# Designing a minibinder against 6-carboxy-5,6,7,8-tetrahydropterin synthase

The target is bacterial 6-carboxy-5,6,7,8-tetrahydropterin synthase.

Target sequence: MYRVTREMKFCYGHRLINYEGKCRHLHGHNGRVLVTLESPTLDHRGMLIDFADIKAVLQQWIDDTLDHNMLLCKDDPLVPILRERGERHYVMETNPTAENIARLIFERGREAGLPIVEVTLWETDTCHASFQGPLTITAVDVQANANGRVVAYG

Starting binder: QKGLYLIIIRAKEPIKNEDGEEVYSRSKIELNGKKVILELLEVDEKSGFAKLRLKYEDGSEEIYKSFMNPPWKEGKKIIYEIYLLVN

Modelled complex:
């Protein structure tokens, strides 16, 4: 298995609901996200996927969705207040912890077809959380416009 | 559970399917134990995405927009390498 990692950055604000610590108050982070991909093969260039393409797929979505945004759980009482005020925010199904933000990025990358195995979010210089998921890649080699062939790895 | 496929399509010139649509490729494959007609509808080399149609035996269809590495030639064929997540 070949493995590559691409680093990306964004900044965000958030808070946690149902929580007694300091993170219950609105605050922000300069996030550093590492996205790790795996594949059994390289393309004709000797690349799994070009690092620039990994960035183009994920950084654009991050810029449009998470970057410079306020991340709030759907059950946060601030959500209806910000909506009424027309203040920009992003609603998550869960508390916007580093763990859940890492999972969100992981799921978005998988939906785009990237063979992501792990996302790590550094919330500070010393604290990070990771989400990883199983990946089974089945290779299919097809002679198109004729009979197809299936090539399986594993 | 969803299955991730690395699909390597070896195709000559585009063809017309049974509905008269021009497609980059058409093939019969098996995905997740199901027989599927796979059609490559669009290739966007600038963005690195392909648009795929999966036609199932029950008449249902799915459309996917999937990451594609840059295609290349091997002899008279064009090779498309596409990462596809299938339900």
């Amino acid at each position: 298995m070949y493995r590559v990692t691409r680093e990306m950055k964004f900044c965000y604000g958030h808070r946690l609901i149902n929580y007694e610590g300091k993170c219950r108050h609105l605050h922000g982070h300069n996030g550093r996200v590492l996205v790790t991909l795996e594949s059994p093969t390289l393309d004709h260039r000797g690349m799994l996927i070009d690092f620039a393409d990994i960035k183009a797929v994920l950084q654009q979505w991050i810029d449009d969705t998470l970057d410079h945004n306020m991340l709030l759980c759907k059950d946060d009482p601030l959500v209806p207040i910000l909506r009424e005020r027309g203040e920009r925010h992003y609603v998550m199904e869960t508390n916007p912890t580093a763990e859940n933000i890492a999972r969100l990025i992981f799921e978005r990358g998988r939906e785009a077809g990237l063979p992501i195995v792990e996302v790590t979010l550094w919330e500070t210089d010393t604290c990070h959380a990771s989400f990883q998921g199983p990946l089974t890649i089945t290779a299919v080699d097809v002679q198109a416009n004729a009979n197809g062939r299936v090539v399986a790895y594993g | 559970q969803k299955g991730l496929y690395l699909i390597i399509i070896r195709a000559k010139e585009p063809i017309k399917n049974e509905d008269g649509e021009e497609v980059y490729s058409r093939s019969k494959i098996e995905l997740n134990g199901k027989k599927v007609i796979l059609e490559l509808l669009e290739v966007d080399e600038k963005s690195g995405f392909a648009k795929l149609r999966l036609k199932y035996e029950d008449g249902s269809e799915e459309i996917y927009k999937s990451f594609m590495n840059p295609p290349w030639k091997e002899g008279k064929k064009i090779i498309y390498e596409i990462y596809l997540l299938v339900n």

All structures and binding outcomes here are computed predictions, and none has been measured.

## Variant 1

We mutate binder Leu6 to Phe, Ile29 to Ser and Tyr83 to Asp. Leu6 pairs its backbone with target Thr138 and Val140, Ile29 touches target Val142, and Tyr83 lies against target Ile49 and Pro115 while hydrogen-bonding to Ser39.

The binder's predicted hold on the target is far weaker, so the starting design remains the incumbent. No reliable complex emerges. Putting polar groups against nonpolar surfaces may be costly, but no single mutation can be blamed.

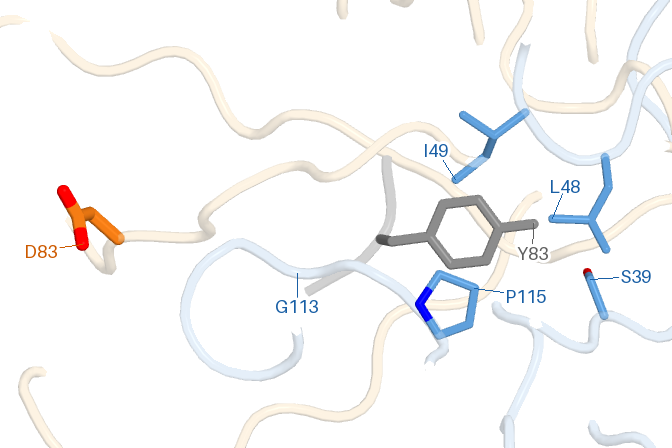
Tyr83 to Asp, laid onto the earlier pose, with the old side chain gray, the new one orange, and target residues including Ser39, Ile49 and Pro115 blue. These views use one predicted model apiece and draw its polar contacts as dashes; the text follows the consensus of the predictions, so the two can differ.

## Variant 2

Binder Tyr5, resting on target Thr138 and Val140, changes to Gln, and binder Trp72, against target His44, to Asn.

The pair is predicted to be roughly neutral for binding and is not kept. Gln5 only grazes its neighbors while Asn72 still meets target His44, suggesting that neither aromatic ring is essential.

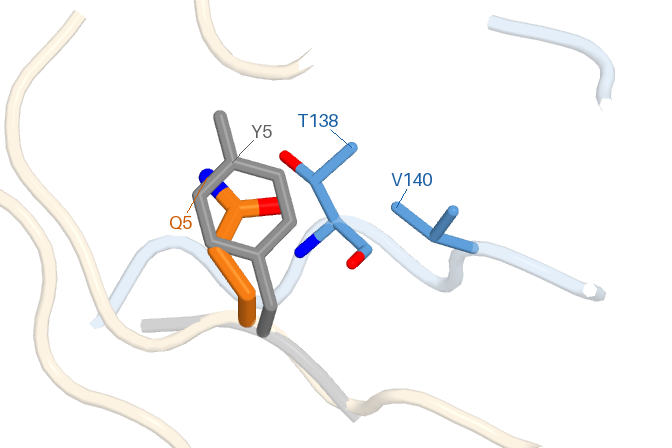
Tyr5 to Gln beside target Thr138 and Val140.

## Variant 3

The binder mutations are Ser47 to Lys, Gly48 to Lys and Trp72 to Tyr. Only Trp72 has a steady partner, target His44.

Computational scoring places this variant about level with the incumbent, which stays. Tyr72 retains that partner and Lys48 forms a salt bridge with target Asp53, but binder Phe49 leaves target Val57. Gain and loss may cancel.

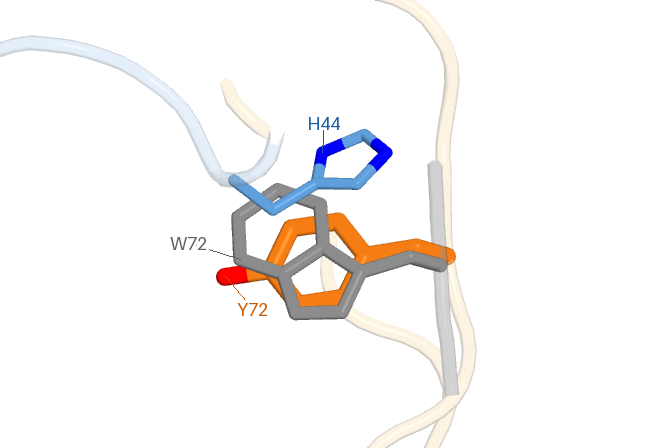
Trp72 to Tyr beside target His44.

## Variant 4

We change binder Glu30 to Pro, Pro70 to Gln and Lys77 to Leu. On the target, the originals respectively brush Val150, rest against Arg45 and hydrogen-bond to Gln143.

The predicted strength of binding shrinks sharply, and the variant is dropped. There is no trustworthy pose to inspect. Proline lacks a backbone NH and may disturb the strand at position 30, though the other mutations could also contribute.

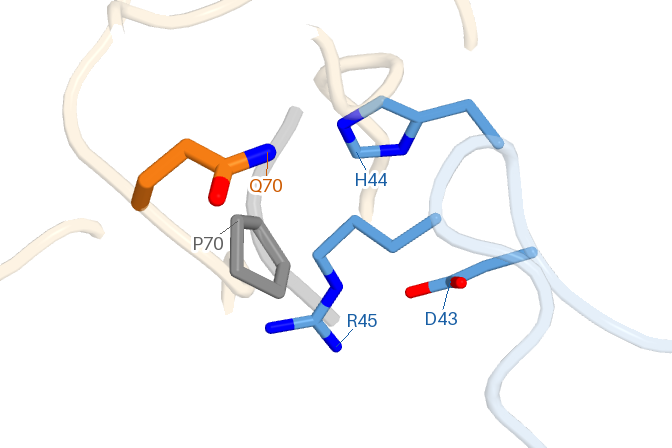
Pro70 to Gln, laid onto the earlier pose near target Asp43, His44 and Arg45.

## Variant 5

Binder Lys28 changes to Glu, Gly48 to Lys and Leu85 to Tyr. Lys28 skims target Gly148, binder Gly48 has no steady partner, and Leu85 leans on target Arg110.

We'd expect binding to be stronger than the incumbent's, and all three mutations carry forward. Lys48 again pairs its positive charge with target Asp53, while Glu28 and Tyr85 only brush target Val142 and Arg110, respectively. The salt bridge may help, but it brings no net gain in variant 3, so the accompanying mutations probably matter.

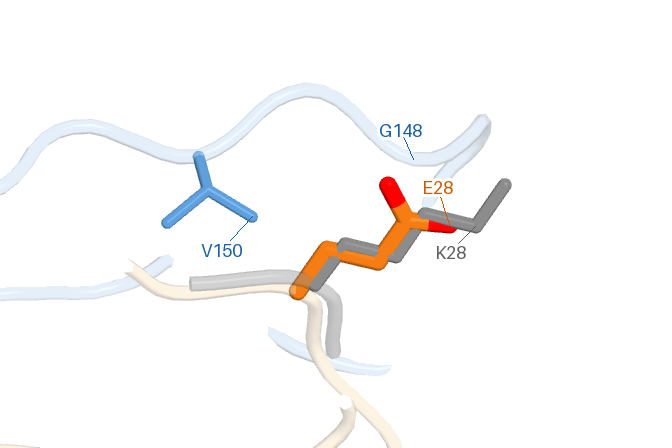
Lys28 to Glu near target Gly148 and Val150.

## Variant 6

Binder Phe49, touching target Val57 and Ala112, changes to Met, and binder Trp72, against target His44, to Tyr.

If both are introduced, the predicted verdict for binding is improvement, giving a new incumbent. Met49 keeps target Ala112 and Tyr72 keeps target His44. Binder Tyr5 and Lys48 gain contacts with target Val140 and Ala56, although binder Asn69 and Tyr83 lose hydrogen bonds. Flexible methionine may let its neighbors settle, but its effect is not isolated.

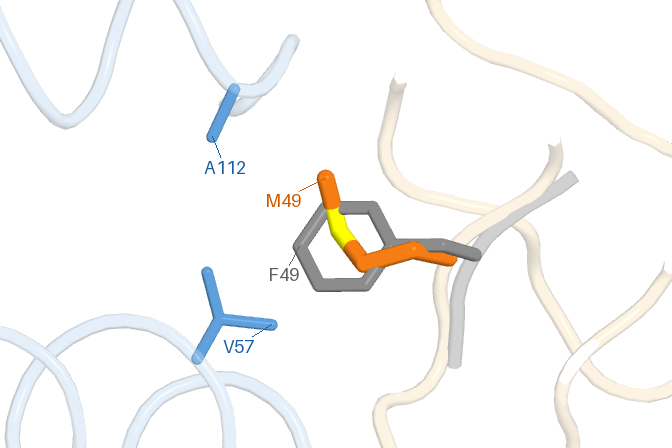
Phe49 to Met beside target Val57 and Ala112.

## Variant 7

We mutate binder Gln1 to Gly and Ile15 to Val. Gln1 makes no lasting contact, and Ile15 touches target Asn145.

The binder's modelled hold is essentially unchanged, and the incumbent stays. Val15 preserves the contact, so isoleucine's extra carbon seems dispensable.

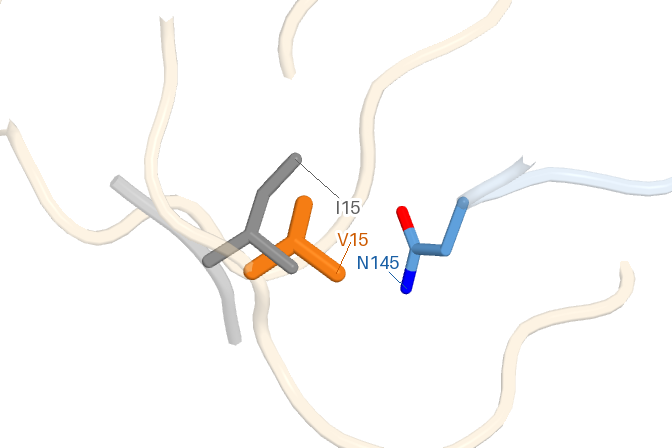
Ile15 to Val beside target Asn145.

## Variant 8

The binder mutations are Glu30 to Asp, Ile37 to Val and Phe67 to Leu. Only Phe67 engages the target, nestling among its Ile49, Asp53, Val57 and Leu114 and pairing backbones with Ala112.

This set is predicted to be highly unfavorable for binding and is discarded. Leu67 retains only target Ile49, and binder Met49 loses target Ala112. Leucine is hydrophobic too, but probably cannot fill this site as the broad ring does.

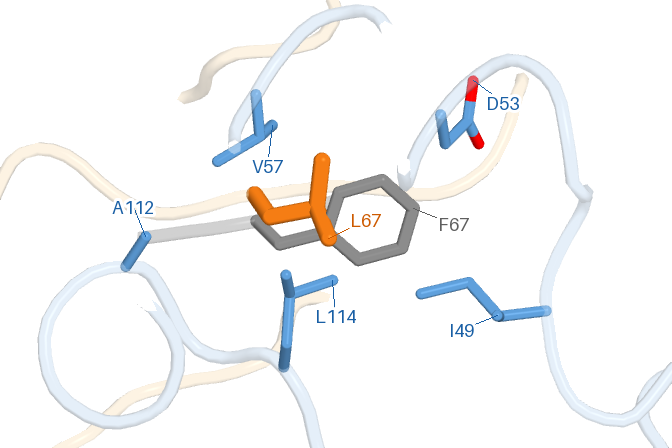
Phe67 to Leu among target Ile49, Asp53, Val57, Ala112 and Leu114.

## Variant 9

We change binder Arg10 to His, Pro14 to Gln and Arg26 to Ile. Arg10 makes a salt bridge with target Asp141. Pro14 grazes target Asn145, to which Arg26 bonds through its backbone.

Scoring predicts binding about level with the incumbent, which is retained. His10 hydrogen-bonds to target Asp141, Gln14 has no steady contact, and Ile26 reaches target Val150. Backbone bonds at positions 10 and 26 survive, which may explain the tolerance.

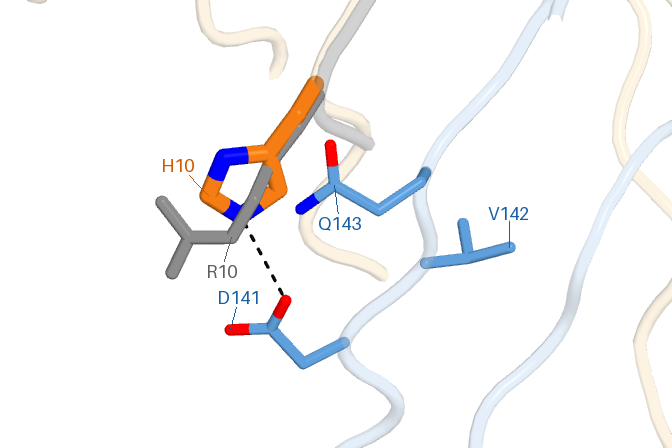
Arg10 to His beside target Asp141, Val142 and Gln143.

## Variant 10

Binder Arg10 changes to Asn, Tyr24 to Leu and Tyr85 to Ala. On the target, the originals respectively bridge to Asp141, make a backbone hydrogen bond to Asn145 and skim Arg110.

The computed strength of binding shrinks, so the incumbent stands. Asn10 hydrogen-bonds to target Asp141 and the other two keep their contacts, but binder Ile29 loses target Val140. Variant 9 gives up the salt bridge without penalty, so the contacts offer no clear explanation.

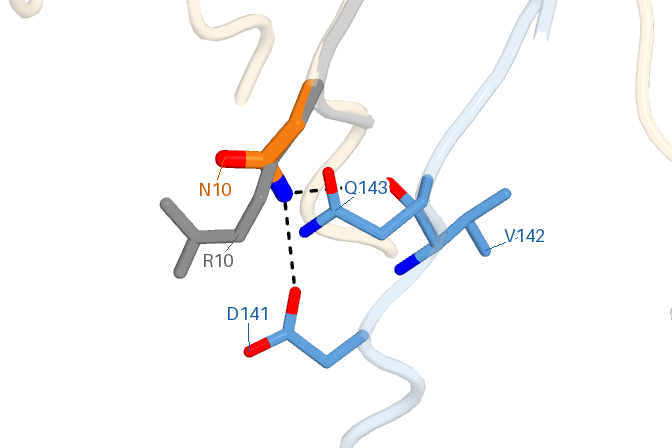
Arg10 to Asn beside target Asp141, Val142 and Gln143.

## Variant 11

We mutate binder Leu4 to Ile, Ile29 to Leu and Tyr83 to Arg. Leu4 sits among target Gly113, Pro115, Leu135 and Ile137. Ile29 covers target Val140 and Val142, and Tyr83 covers target Ile49, Gly113 and Pro115.

We'd expect far weaker binding than the incumbent's, and nothing carries forward. Of those packing partners, Ile4 keeps only Pro115 and Leu29 only Val140. Arg83 hydrogen-bonds to target Ser39 and Leu48 but leaves Ile49 and Gly113. New polar bonds apparently fail to repay the lost nonpolar contact.

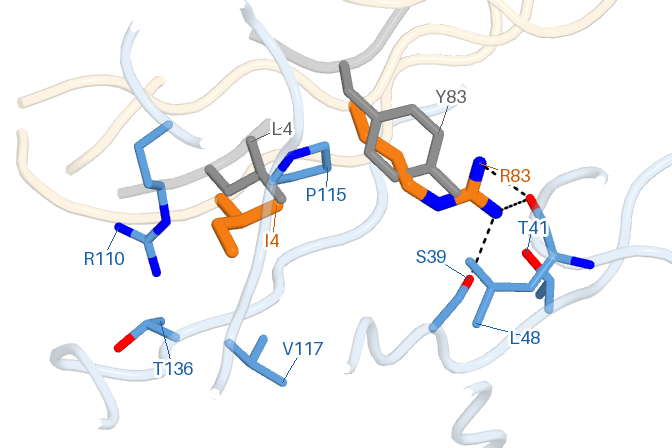
Leu4 to Ile and Tyr83 to Arg, with target residues including Ser39, Leu48, Pro115 and Thr136.

## Variant 12

The binder mutations are Lys12 to Ser, Glu57 to Val and Asn69 to Gln. The originals lightly touch target Asn145, Tyr153 and the loop around Arg45, respectively.

If these are introduced, the predicted verdict is no real change, and the incumbent remains. Gln69 hydrogen-bonds to target Arg45 and Leu48, while binder Lys77 loses its bond to target Gln143. This may be an even trade.

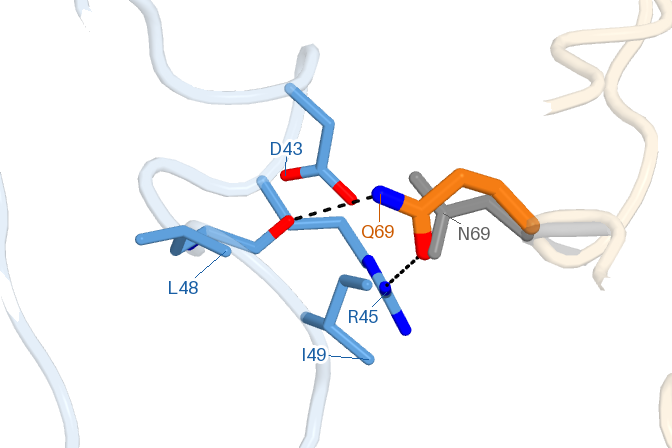
Asn69 to Gln near target Asp43, Arg45, Leu48 and Ile49.

## Variant 13

Binder Ile8 changes to Leu, Arg26 to Lys and Glu30 to Leu. Ile8 pairs backbones with target Val140 and Val142, as Arg26 does with target Asn145. Glu30 has no steady partner.

The binder's predicted hold is about the same, and the variant is set aside. Those backbone bonds persist, plausibly because similar side chains leave the strand geometry intact.

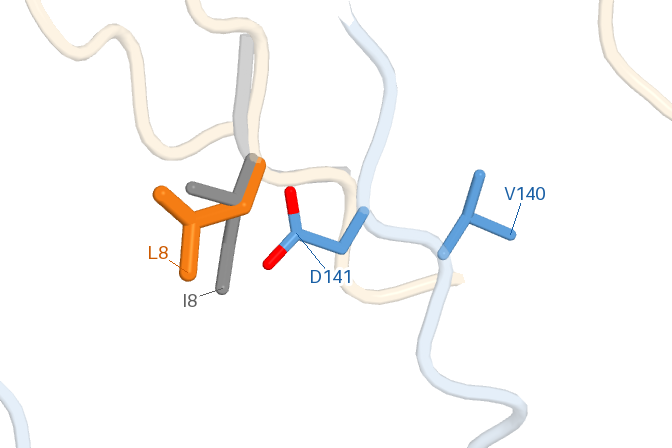
Ile8 to Leu beside target Val140 and Asp141.

## Variant 14

We change binder Ile15 to Glu, Lys35 to Arg and Phe67 to Ala. Ile15 touches target Asn145, Lys35 lacks a stable contact, and Phe67 fills the site around target Ile49 and Leu114.

The combination is modelled as very unfavorable for binding and is rejected. Ala67 keeps only target Val57 and the backbone bond to Ala112, and Glu15 hardly reaches target Asn145. Together with variant 8, this suggests that the ring at position 67 matters.

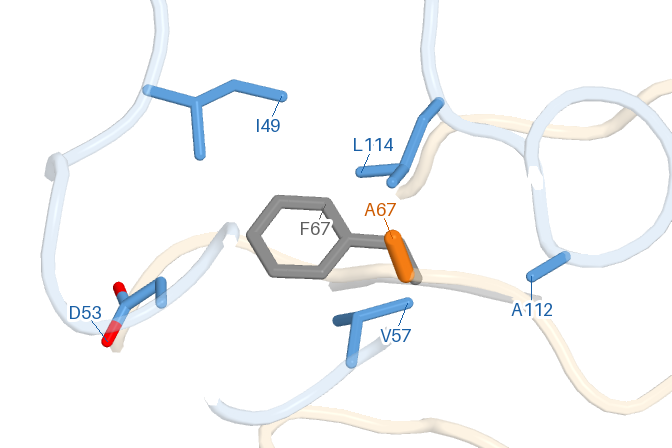
Phe67 to Ala among target Ile49, Asp53, Val57, Ala112 and Leu114.

## Variant 15

Binder Tyr5, lying across target Thr138 and Val140, changes to Thr. Binder Glu13, with a backbone hydrogen bond to target Asn145, changes to Asp.

Computational scoring places the pair far below the incumbent, which stays. Thr5 still contacts both neighbors, but Asp13 disengages, and binder Ile15 and Arg26 also lose interactions with target Asn145. Since position 5 tolerates Gln in variant 2, loosening around Asn145 is a plausible cause.

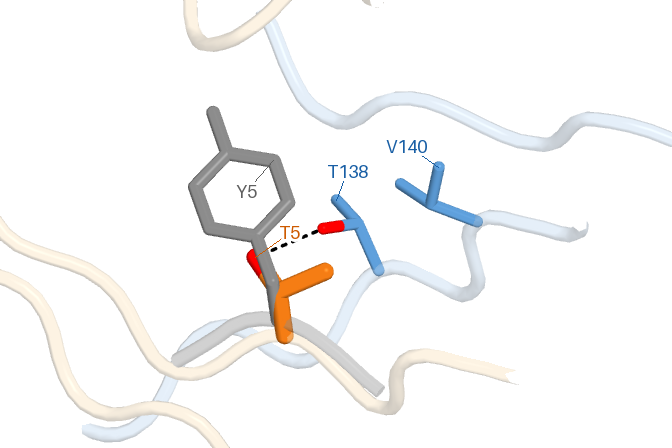
Tyr5 to Thr beside target Thr138 and Val140.

## Variant 16

We mutate binder Ala11 to Glu, Val36 to Glu and Tyr72 to Ala. Ala11 brushes target Ala144 and Asn145, Val36 has no lasting target contact, and Tyr72 meets target His44.

The predicted strength of binding shrinks greatly, and the variant is dropped. Ala72 still touches target His44, but the binder shifts and its Leu4 loses target Gly113, Pro115 and Leu135. Neither glutamate engages the target, so their charges may act indirectly by unsettling the binder's strands.

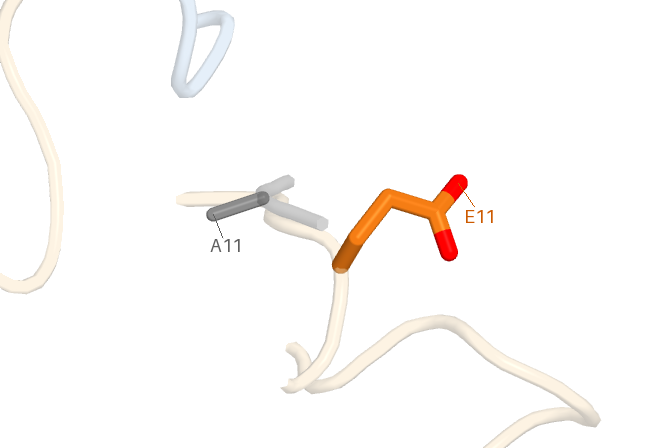
Ala11 to Glu, with the old binder laid onto the new pose and no target residue near enough to draw.

## Variant 17

The binder mutations are Leu4 to Met, Ile15 to Val and Lys16 to Ile. Leu4 contacts target Gly113, Pro115, Leu135 and Ile137, Ile15 touches target Asn145, and Lys16 has no steady partner.

We'd expect stronger binding than the incumbent's, and this variant replaces it. Met4 keeps those neighbors, Val15 adds target Gly148 and Arg149, and Ile16 grazes target Val151. Binder Phe67 gains target Gly113, and binder Tyr85 hydrogen-bonds to target Arg110. Val15 brings no gain in variant 7, so Met4, Ile16 or the combination probably improves the fit.

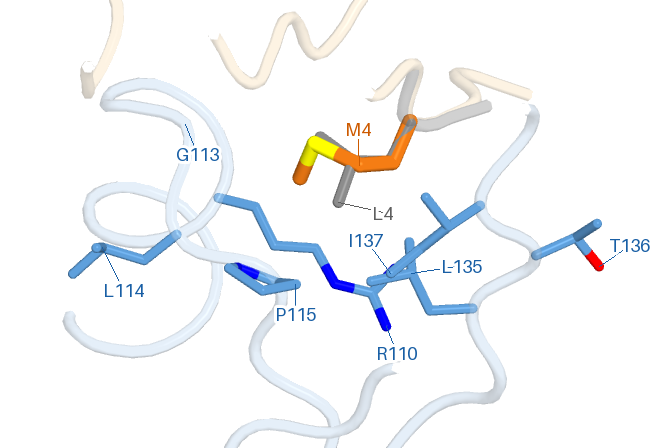
Leu4 to Met, with target residues including Gly113, Pro115, Leu135 and Ile137.

## What this target wants from a binder

Variant 17 is the best design overall, predicted to bind far better than the start. It combines the mutations of variants 5, 6 and 17.

Final binder: QKGMYLIIIRAKEPVINEDGEEVYSRSEIELNGKKVILELLEVDEKSKMAKLRLKYEDGSEEIYKSFMNPPYKEGKKIIYEIYLYVN

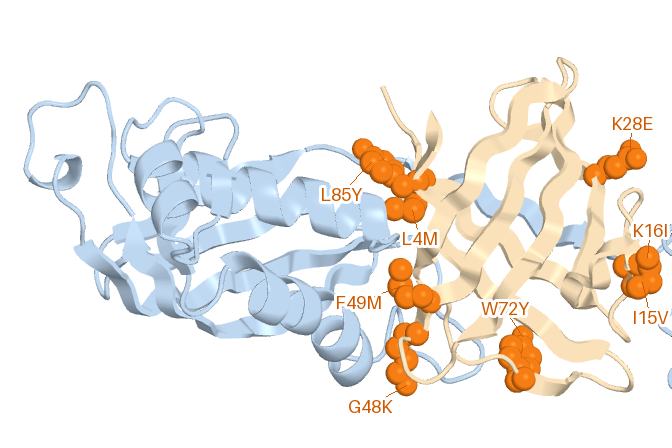
The final complex, with the target pale blue, the binder pale orange and side chains that differ from the start as orange spheres.

The predictions favor a binder strand, residues 4 to 10, that pairs its backbone with target Thr138 through Ala144, supported by binder residues 13, 15, 24 and 26 around target Asn145. Binder positions 8, 10 and 26 accept some variation while their backbone bonds survive.

They also favor well-fitted nonpolar side chains: Phe at 67 against target Ile49, Val57 and Leu114, Met or Leu at 4 and Tyr at 83 around target Pro115, and Ile at 29 over target Val140 and Val142. The best design adds Lys48 opposite target Asp53, Met49 against target Ala112 and Tyr85 beside target Arg110, though none is tested alone.

The changes to avoid, each seen only alongside other mutations, are smaller side chains at binder position 67, charges at 83, proline or glutamate at the strand sites tried in variants 4 and 16, and anything that loosens the contacts around target Asn145.